# Side-chain replacements in an antibody Fv against a bacterial GIY-YIG protein

The binder, an antibody Fv, covered a surface of strands and helices on a bacterial GIY-YIG domain-containing protein, extending to the target's C-terminus. All structures and outcomes described here were computed from a model and have not been verified by measurement.

Target sequence: MAKATPYLVYILKCSNNTLYTGITTDLNRRINEHNKGNGAKYTSNKIPVKCVYSEKHPNRSSALKRESEIKSLPRSKKLVLIKT

Starting design: VH: QVQLVQSGAEVKKPGASVKVSCKAFGYDFDAYRIHWVRQAPGQGLEWVGWIDDEYVEPNYAQKFQGRVTMTRDTSISTAYMELSRLRSDDTAVYYCARINRYILGLDIWGQGTMVTVSS VL: DIQMTQSPSSVSASVGDRVTIACRASESISDFLNWYQQRPGKAPQLLIYAASKLQSGVPSRFSGSGSGTDFTLTINSLQPEDFATYYCQQVDDYPFTFGGGTKLEIK

In silico complex, binder last:
Amino acid sequence: MAKATPYLVYILKCSNNTLYTGITTDLNRRINEHNKGNGAKYTSNKIPVKCVYSEKHPNRSSALKRESEIKSLPRSKKLVLIKT
Amino acid sequence: QVQLVQSGAEVKKPGASVKVSCKAFGYDFDAYRIHWVRQAPGQGLEWVGWIDDEYVEPNYAQKFQGRVTMTRDTSISTAYMELSRLRSDDTAVYYCARINRYILGLDIWGQGTMVTVSS
Amino acid sequence: DIQMTQSPSSVSASVGDRVTIACRASESISDFLNWYQQRPGKAPQLLIYAASKLQSGVPSRFSGSGSGTDFTLTINSLQPEDFATYYCQQVDDYPFTFGGGTKLEIK
């Protein structure tokens, strides 16, 4: 294949209106895993989830750094990010 | 140079649909949402909604819910807005605009597409 | 929906004048308020974001202030190119509503 799949940093809105941040190379698959209760411990009892933010990264290292940055934001700043 | 270039003017009859295109140049189209804003002749600006990527559902103003569909084709860096069941008060210039995610502002606008709905 | 009320709807002024345009939100929007300039026949252009921050390339004679519900755009020492229509827009909650506009006309 001439193209590589980018890493995606994403934010899900959970059924209780809390936010979950993760990374993946296949976001549709990952959202389905979350909604089956198999995505993460945090989201397993807060389904359905809905993707409200995504951004592309060229490699895993870049995505992990960004994921950590977003996770450290207070909710108010995450809500600003989601509006972009 | 960063710009958005829109499709040309349209004349439609009531009940028809219109699809306006918005092609991006000079930036990573996938990285930014495209907002749509309309302006009826002699009137102010009205927010219609935005389109993001394939993972994030579009957001439409309630007034347009059920009549507007926003899509995009990343392979040609183009966003589309389709408005159905047109009526005379849909006559307006339709703008696409990029939101800048660092400043939360519509910093790049297309030139506008005039849509005229008349019998 | 958050309603944005602009006043005045129009103002006549001369080159060199100082003009103040008001924008009021129906509920608190913190500083999530943008200002746009639209010259006749042209698309709007971003002037001010986050209530008070100048967009790149915008002359310093433009300034914005306010937070919460009451916001002001000020243009000092009007220039011929400043005669246009000005819109505020809230970006706190969807739909991202605009004010009704203020048309600045040459006297």

Residues are numbered sequentially along each chain. At the start, heavy Arg33 hydrogen-bonded to the backbone of target Val52, Ile82 and Lys83, while heavy Tyr55 and Val56 lay against the strands and a nearby helix. Salt bridges joined heavy Asp30 to target Lys56 and light Asp92 to target Lys83. Each round was built on and compared with the best design so far, called the template.

## 1. Heavy E54A, Y55N and R101N with light F32I

When introduced together, these replacements had little effect on predicted binding. The pose shifted, and heavy Asn101 hydrogen-bonded to target Tyr53, Glu55 and Arg66, whereas arginine had rested against target Thr84. Heavy Asn55 lost the tyrosine's packing with target Leu8, Leu27 and Asn28, while light Ile32 still met target Val80. Gains and losses may have cancelled, and the template was kept.

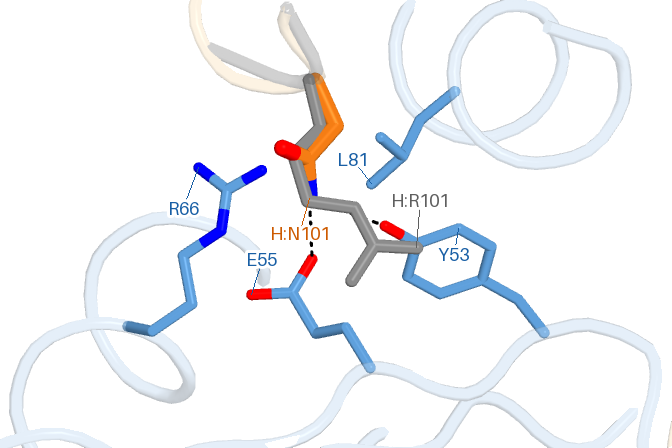
Heavy R101N near target Tyr53, Glu55 and Arg66, with the old binder laid onto the new pose (old side chain gray, new orange, target blue). The close-ups each come from a single predicted structure, whose polar contacts are dashed; only those that persist from model to model count as bonds in the text.

## 2. Heavy E57P, R101F and L104E with light V91I

In the modelled complex, this combination was strongly affinity-reducing. Heavy Glu57 had touched target Lys50, heavy Arg101 target Thr84, and heavy Leu104 target Lys83 and Thr84. The variant could not be placed reliably. Putting a charge where leucine had packed may have been costly, but no replacement was isolated.

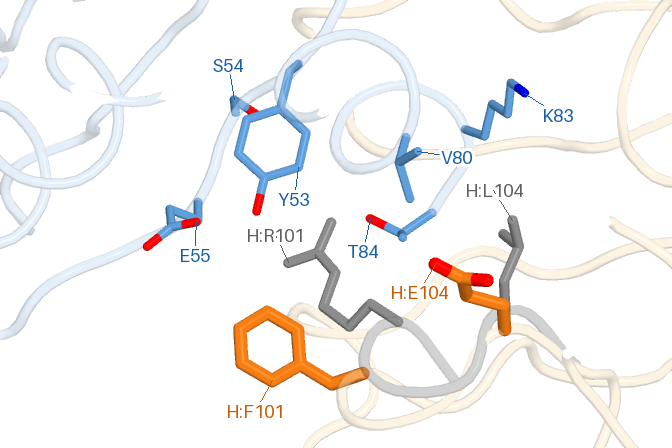
Heavy R101F and L104E laid onto the earlier pose, near target Glu55, Lys83 and Thr84.

## 3. Heavy R101P

Between heavy R101P and the template, predicted binding favored the template by a wide margin. The arginine had contacted target Thr84 from CDR-H3, and the variant had no dependable pose. Proline restricts the backbone, which may not have suited the loop as it sat in this template.

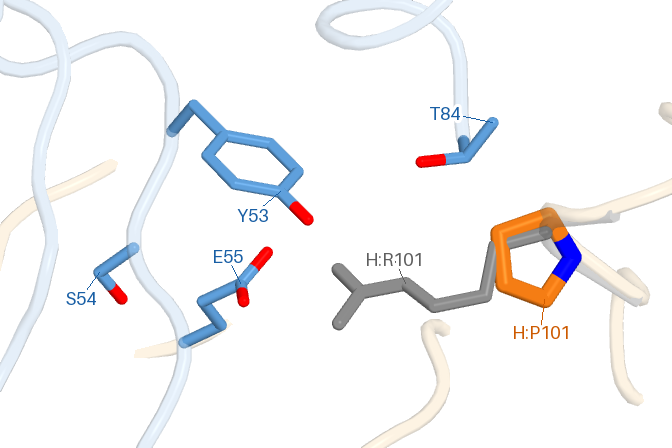
Heavy R101P laid onto the earlier pose, near target Tyr53, Glu55 and Thr84.

## 4. Heavy E54T, V56I and R101W with light V91I

Introducing these replacements improved predicted binding, and the variant became the template. In a shifted pose, heavy Trp101 lay against target Glu55 and Arg66 instead of Thr84. Light Ile91 packed against target Val80 and Thr84, whereas the shorter valine had only grazed target Lys83. Heavy Ile56 stayed on target Val52 and Tyr53, and heavy Thr54 made no lasting contact.

Elsewhere, heavy His35 gained a hydrogen bond to the backbone of target Thr84, and heavy Asp28 a salt bridge to target Lys56, although heavy Arg33 lost its bond to target Lys83. The larger side chains plausibly filled the interface better, but none could be credited alone.

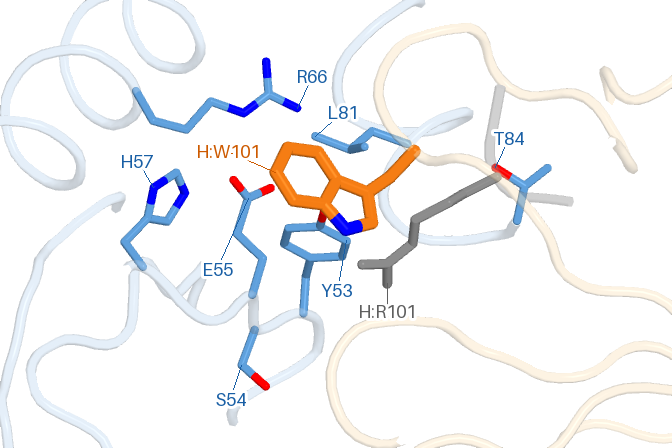
Heavy R101W among target Tyr53, Glu55, Arg66 and Thr84.

## 5. Heavy R33L and H35Y

This CDR-H1 pair was computed to reduce affinity sharply. Heavy Arg33 and His35 had hydrogen-bonded to the backbone of target Ile82 and Thr84, respectively, and the variant gave no trustworthy complex. Leucine's side chain cannot form such a bond, and tyrosine may have been too long for the histidine's place.

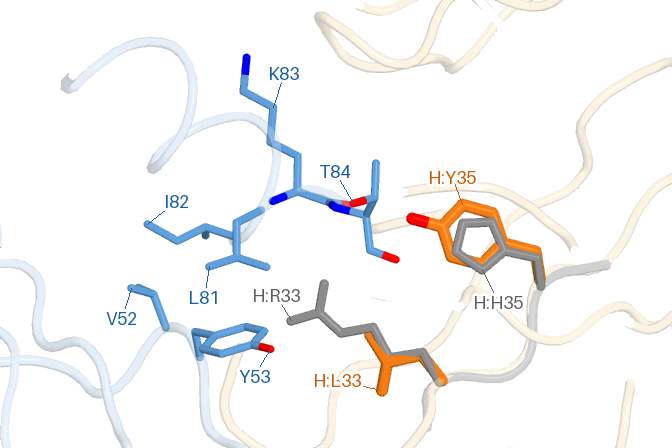
Heavy R33L and H35Y laid onto the earlier pose, beside target Ile82, Lys83 and Thr84.

## 6. Heavy D30L

Heavy D30L roughly tied with the template in predicted binding and was not retained. Leucine rested against target Lys56 as aspartate had, while heavy Asp53 lost its hydrogen bond to target Ser54. The charge appeared dispensable, perhaps because heavy Asp28 already paired with that lysine.

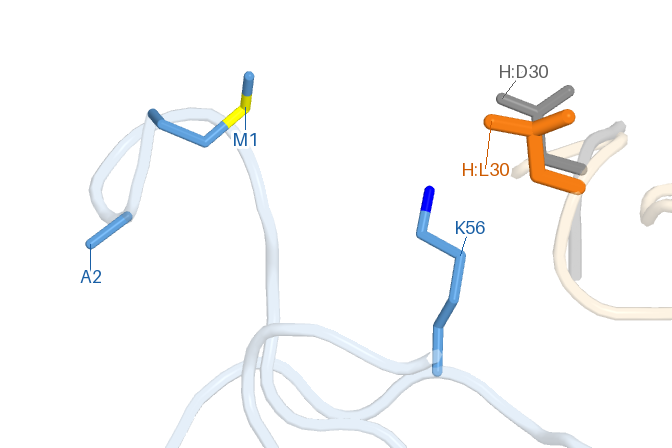
Heavy D30L with target Met1, Ala2 and Lys56.

## 7. Heavy H35S

On its own, heavy H35S severely impaired predicted binding. Histidine had both packed against target Thr84 and bonded to its backbone, and the variant's placement was uncertain. Serine is polar but probably too short to do the same, suggesting that reach mattered as well as hydrogen bonding.

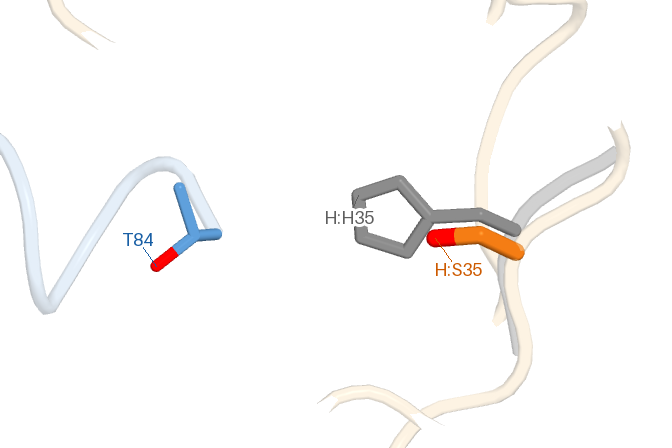
Heavy H35S beside target Thr84.

## 8. Heavy I99Y and W101L with light F32Y and I91F

For the modelled complex, these replacements were strongly affinity-reducing. Heavy Ile99 and light Ile91 had both contacted target Thr84, light Phe32 had covered target Lys77 and Val80, and heavy Trp101 had met target Glu55 and Arg66. No reliable pose emerged. Aromatic rings in place of the isoleucines may have crowded the target's C-terminus, although the other replacements could have contributed.

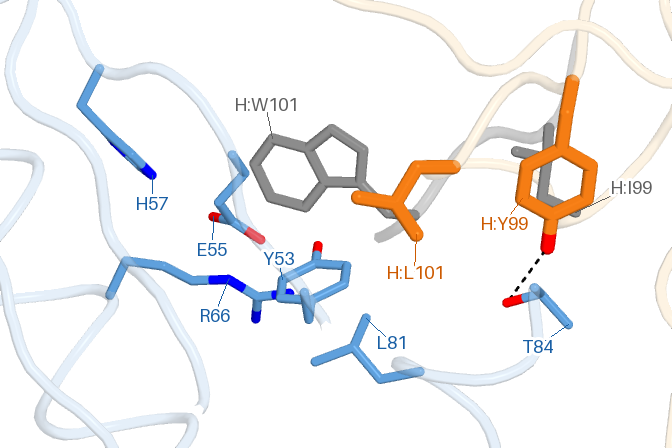
Heavy W101L and I99Y near target Glu55, Arg66 and Thr84.

## 9. Light F96L

Against the template, light F96L came out about even in predicted binding and was not adopted. The CDR-L3 phenylalanine had packed against target Lys83 and Thr84, which leucine only brushed. Heavy Glu57 gained a salt bridge to target Lys50, while heavy Asp53 lost its bond to target Ser54. Either the ring contributed little or the new bridge compensated.

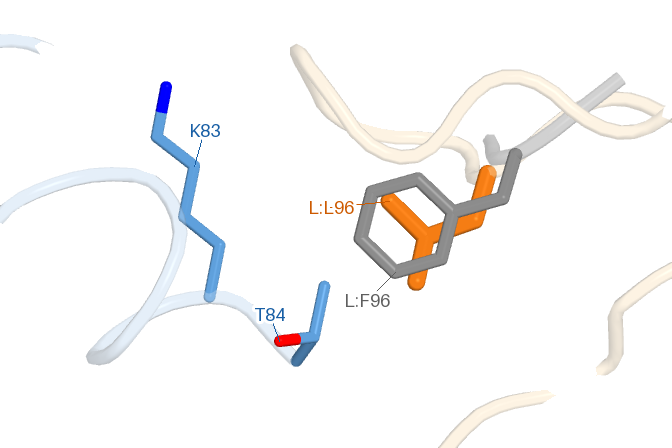
Light F96L beside target Lys83 and Thr84.

## 10. Heavy D28S and R33N

Together, these replacements greatly weakened predicted binding. They removed the charge that paired heavy Asp28 with target Lys56 and the long side chain by which heavy Arg33 reached the backbone of target Ile82. The variant could not be positioned with confidence, and either loss might have been responsible.

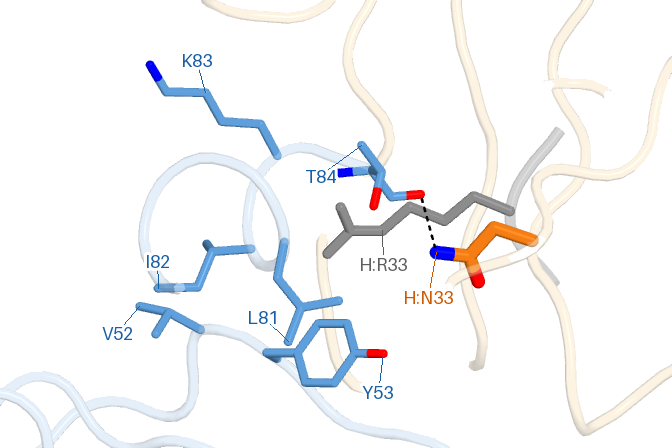
Heavy R33N near target Tyr53, Ile82 and Thr84.

## 11. Light F32G

Light F32G was predicted to be an affinity-reducing replacement. The CDR-L1 ring had lain across target Lys77 and Val80, whereas glycine made no stable contact. Light Asp31 gained a salt bridge to target Lys77, and heavy Asp53 lost its bond to target Ser54. The new charge pair apparently could not substitute for nonpolar packing on this helix.

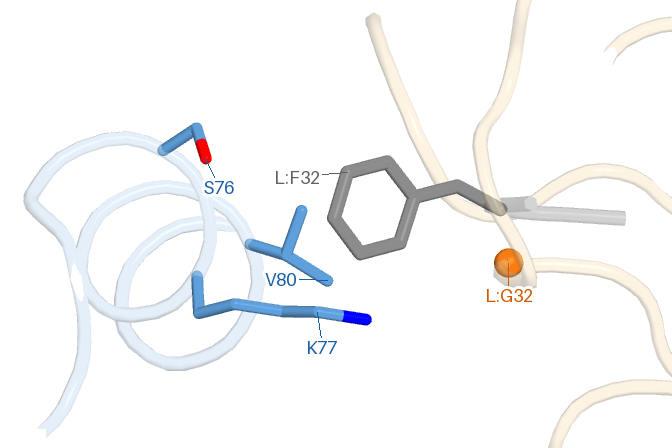
Light F32G facing target Ser76, Lys77 and Val80.

## 12. Heavy W50N with light F32R

Compared with this pair, the template held a large predicted binding advantage. Heavy Asn50 preserved the tryptophan's hydrogen bond to the backbone of target Lys83 but lost its packing. Light Arg32 still touched target Val80 but brought a positive charge close to target Lys77, and light Ile91 lost contact with target Val80 and Thr84. Repulsion and poorer packing may both have contributed.

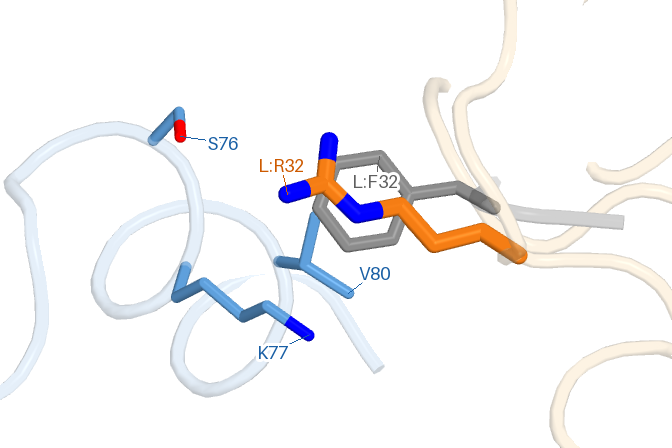
Light F32R facing target Ser76, Lys77 and Val80.

## 13. Heavy I99H and L104S

When placed in CDR-H3, these replacements severely impaired computed binding. Heavy Ile99 had rested against target Thr84 and heavy Leu104 against target Leu81. The variant had no well-defined pose, possibly because more polar side chains could not sustain that packing.

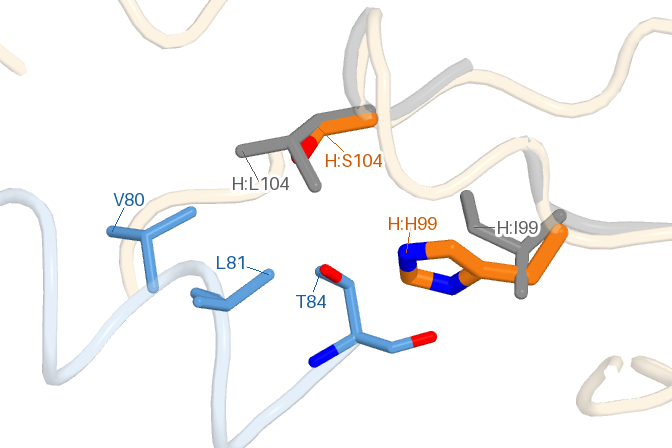
Heavy L104S and I99H laid onto the earlier pose, near target Val80, Leu81 and Thr84.

## 14. Heavy I99F with light Y94R

This variant was strongly affinity-reducing in the model. Light Tyr94 had packed against target Lys83 and bonded to its backbone, and heavy Ile99 had contacted target Thr84. Arginine near a lysine could be repelled and phenylalanine could be too bulky, but no dependable structure was available to support either explanation.

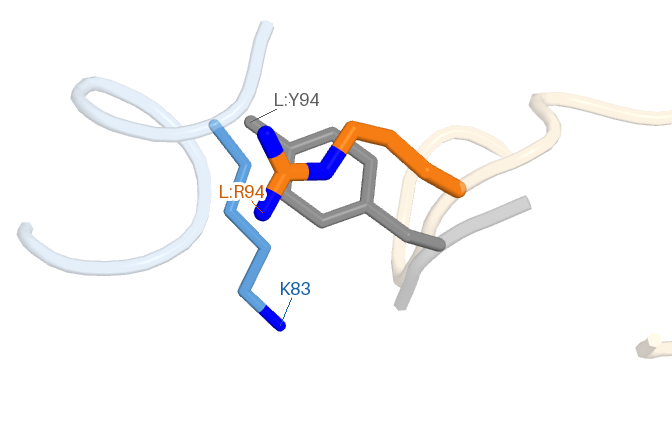
Light Y94R beside target Lys83.

## 15. Heavy W101P

Against the template, heavy W101P had the advantage in predicted binding and was carried forward. The tryptophan's packing with target Glu55 and Arg66 gave way to a backbone hydrogen bond with target Arg66. Heavy Leu104 gained contact with target Lys77 and Val80, and heavy Arg33 with target Tyr53.

Proline may have held CDR-H3 in a shape suited to this pose. The same residue had fared far worse in round 3, so its value apparently depended on the replacements adopted in round 4.

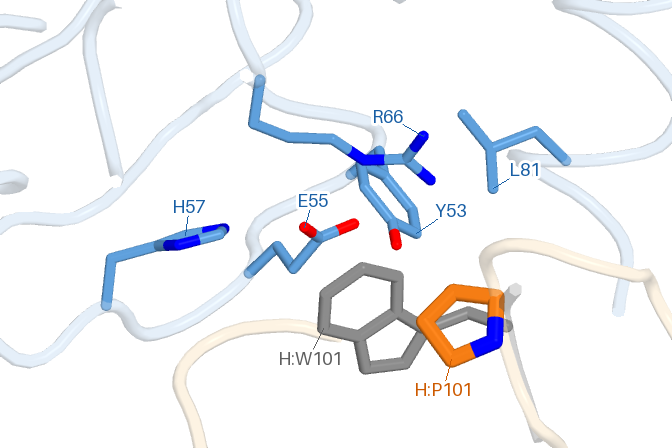
Heavy W101P among target Tyr53, Glu55, Arg66 and Leu81.

## 16. Heavy R33V with light I91M

Introducing this pair greatly impaired predicted binding. Heavy Arg33 had bonded to the backbone of target Ile82 and lain against target Tyr53 and Thr84, while light Ile91 had met target Val80 and Thr84. The resulting pose was unreliable. Valine lacks arginine's reach and hydrogen-bond donors, a likely cost, though the flexible methionine may also have mattered.

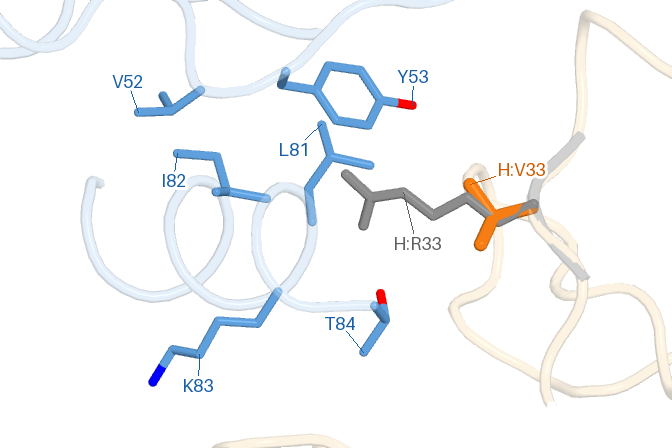
Heavy R33V laid onto the earlier pose, near target Tyr53, Ile82 and Thr84.

## 17. Heavy D52S and T54E

This CDR-H2 pair was predicted to be affinity-enhancing, and the variant became the template. Heavy Asp52 had only grazed target Ser54, and serine made no persistent contact. Neither threonine nor the restored glutamate at heavy position 54 engaged the target steadily. The contacts did not explain the gain.

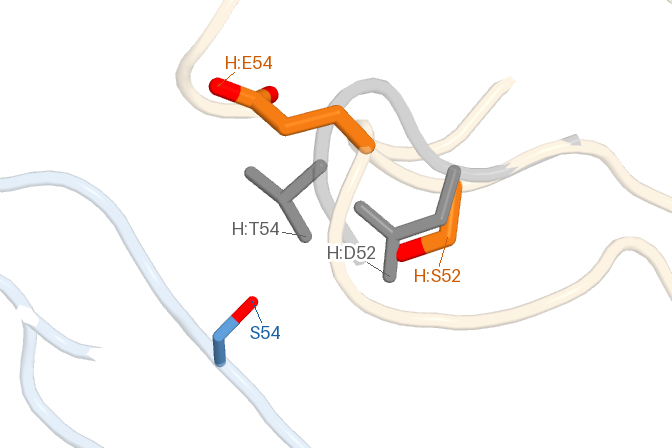
Heavy T54E and D52S near target Ser54.

## 18. Heavy D28Y, W50D, D53V and Y102E

Predicted binding strongly favored the template over this combination. Heavy Asp28 had paired with target Lys56, heavy Trp50 had covered target Lys83 and Thr84, heavy Asp53 had bonded to target Ser54, and heavy Tyr102 had lain against target Arg66. No credible pose remained. Exchanging aromatic rings for acids probably cost packing, but the individual effects could not be separated.

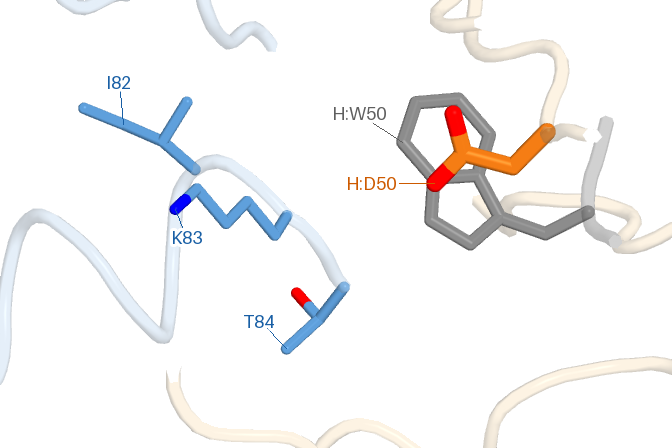
Heavy W50D beside target Ile82, Lys83 and Thr84.

## The best design and what the predictions favored

The best design came from round 17 and far exceeded the start in predicted binding. It carried heavy D52S, V56I and R101P and light V91I.

Final design: VH: QVQLVQSGAEVKKPGASVKVSCKAFGYDFDAYRIHWVRQAPGQGLEWVGWISDEYIEPNYAQKFQGRVTMTRDTSISTAYMELSRLRSDDTAVYYCARINPYILGLDIWGQGTMVTVSS VL: DIQMTQSPSSVSASVGDRVTIACRASESISDFLNWYQQRPGKAPQLLIYAASKLQSGVPSRFSGSGSGTDFTLTINSLQPEDFATYYCQQIDDYPFTFGGGTKLEIK

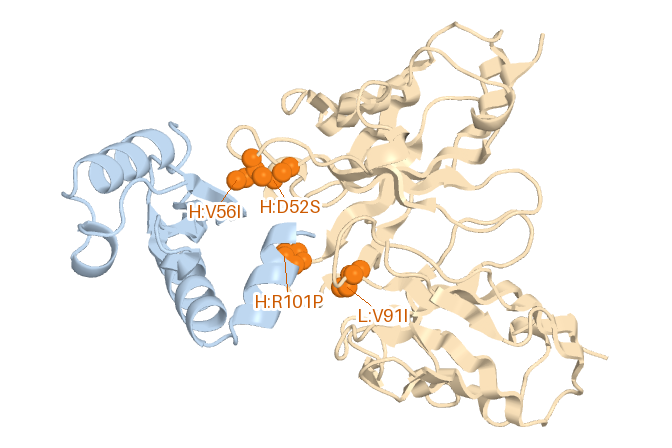
The whole final complex, with the target pale blue, the binder pale orange and side chains that differ from the start as orange spheres.

The predictions favored enclosing the target's C-terminus with side chains that both packed against it and hydrogen-bonded to its backbone. Heavy Arg33, His35 and Trp50 and light Tyr94 did this along target Ile82 to Thr84. Only heavy His35 was tested alone, but every variant that altered one of them fared far worse.

The adjoining surface, at target Lys77, Val80, Leu81 and Thr84, favored nonpolar partners: aliphatic residues at heavy 99 and 104 and light 91, and a hydrophobic residue such as phenylalanine at light 32. Heavy Tyr55 and Ile56 covered the strands and nearby helix, and aspartates at heavy 28 and light 93 paired with target Lys56 and Lys83. Near target Arg66, heavy Tyr102 supplied packing, and proline was preferred at heavy 101, though only after the round 4 replacements. Heavy 30 and light 96 tolerated leucine.

The predictions disfavored serine at heavy 35 and glycine at light 32. On the less direct evidence of combined replacements, they also argued against shortening heavy Arg33, placing rings at heavy 99, making heavy 104 polar, and setting positive charges beside target Lys77 or Lys83.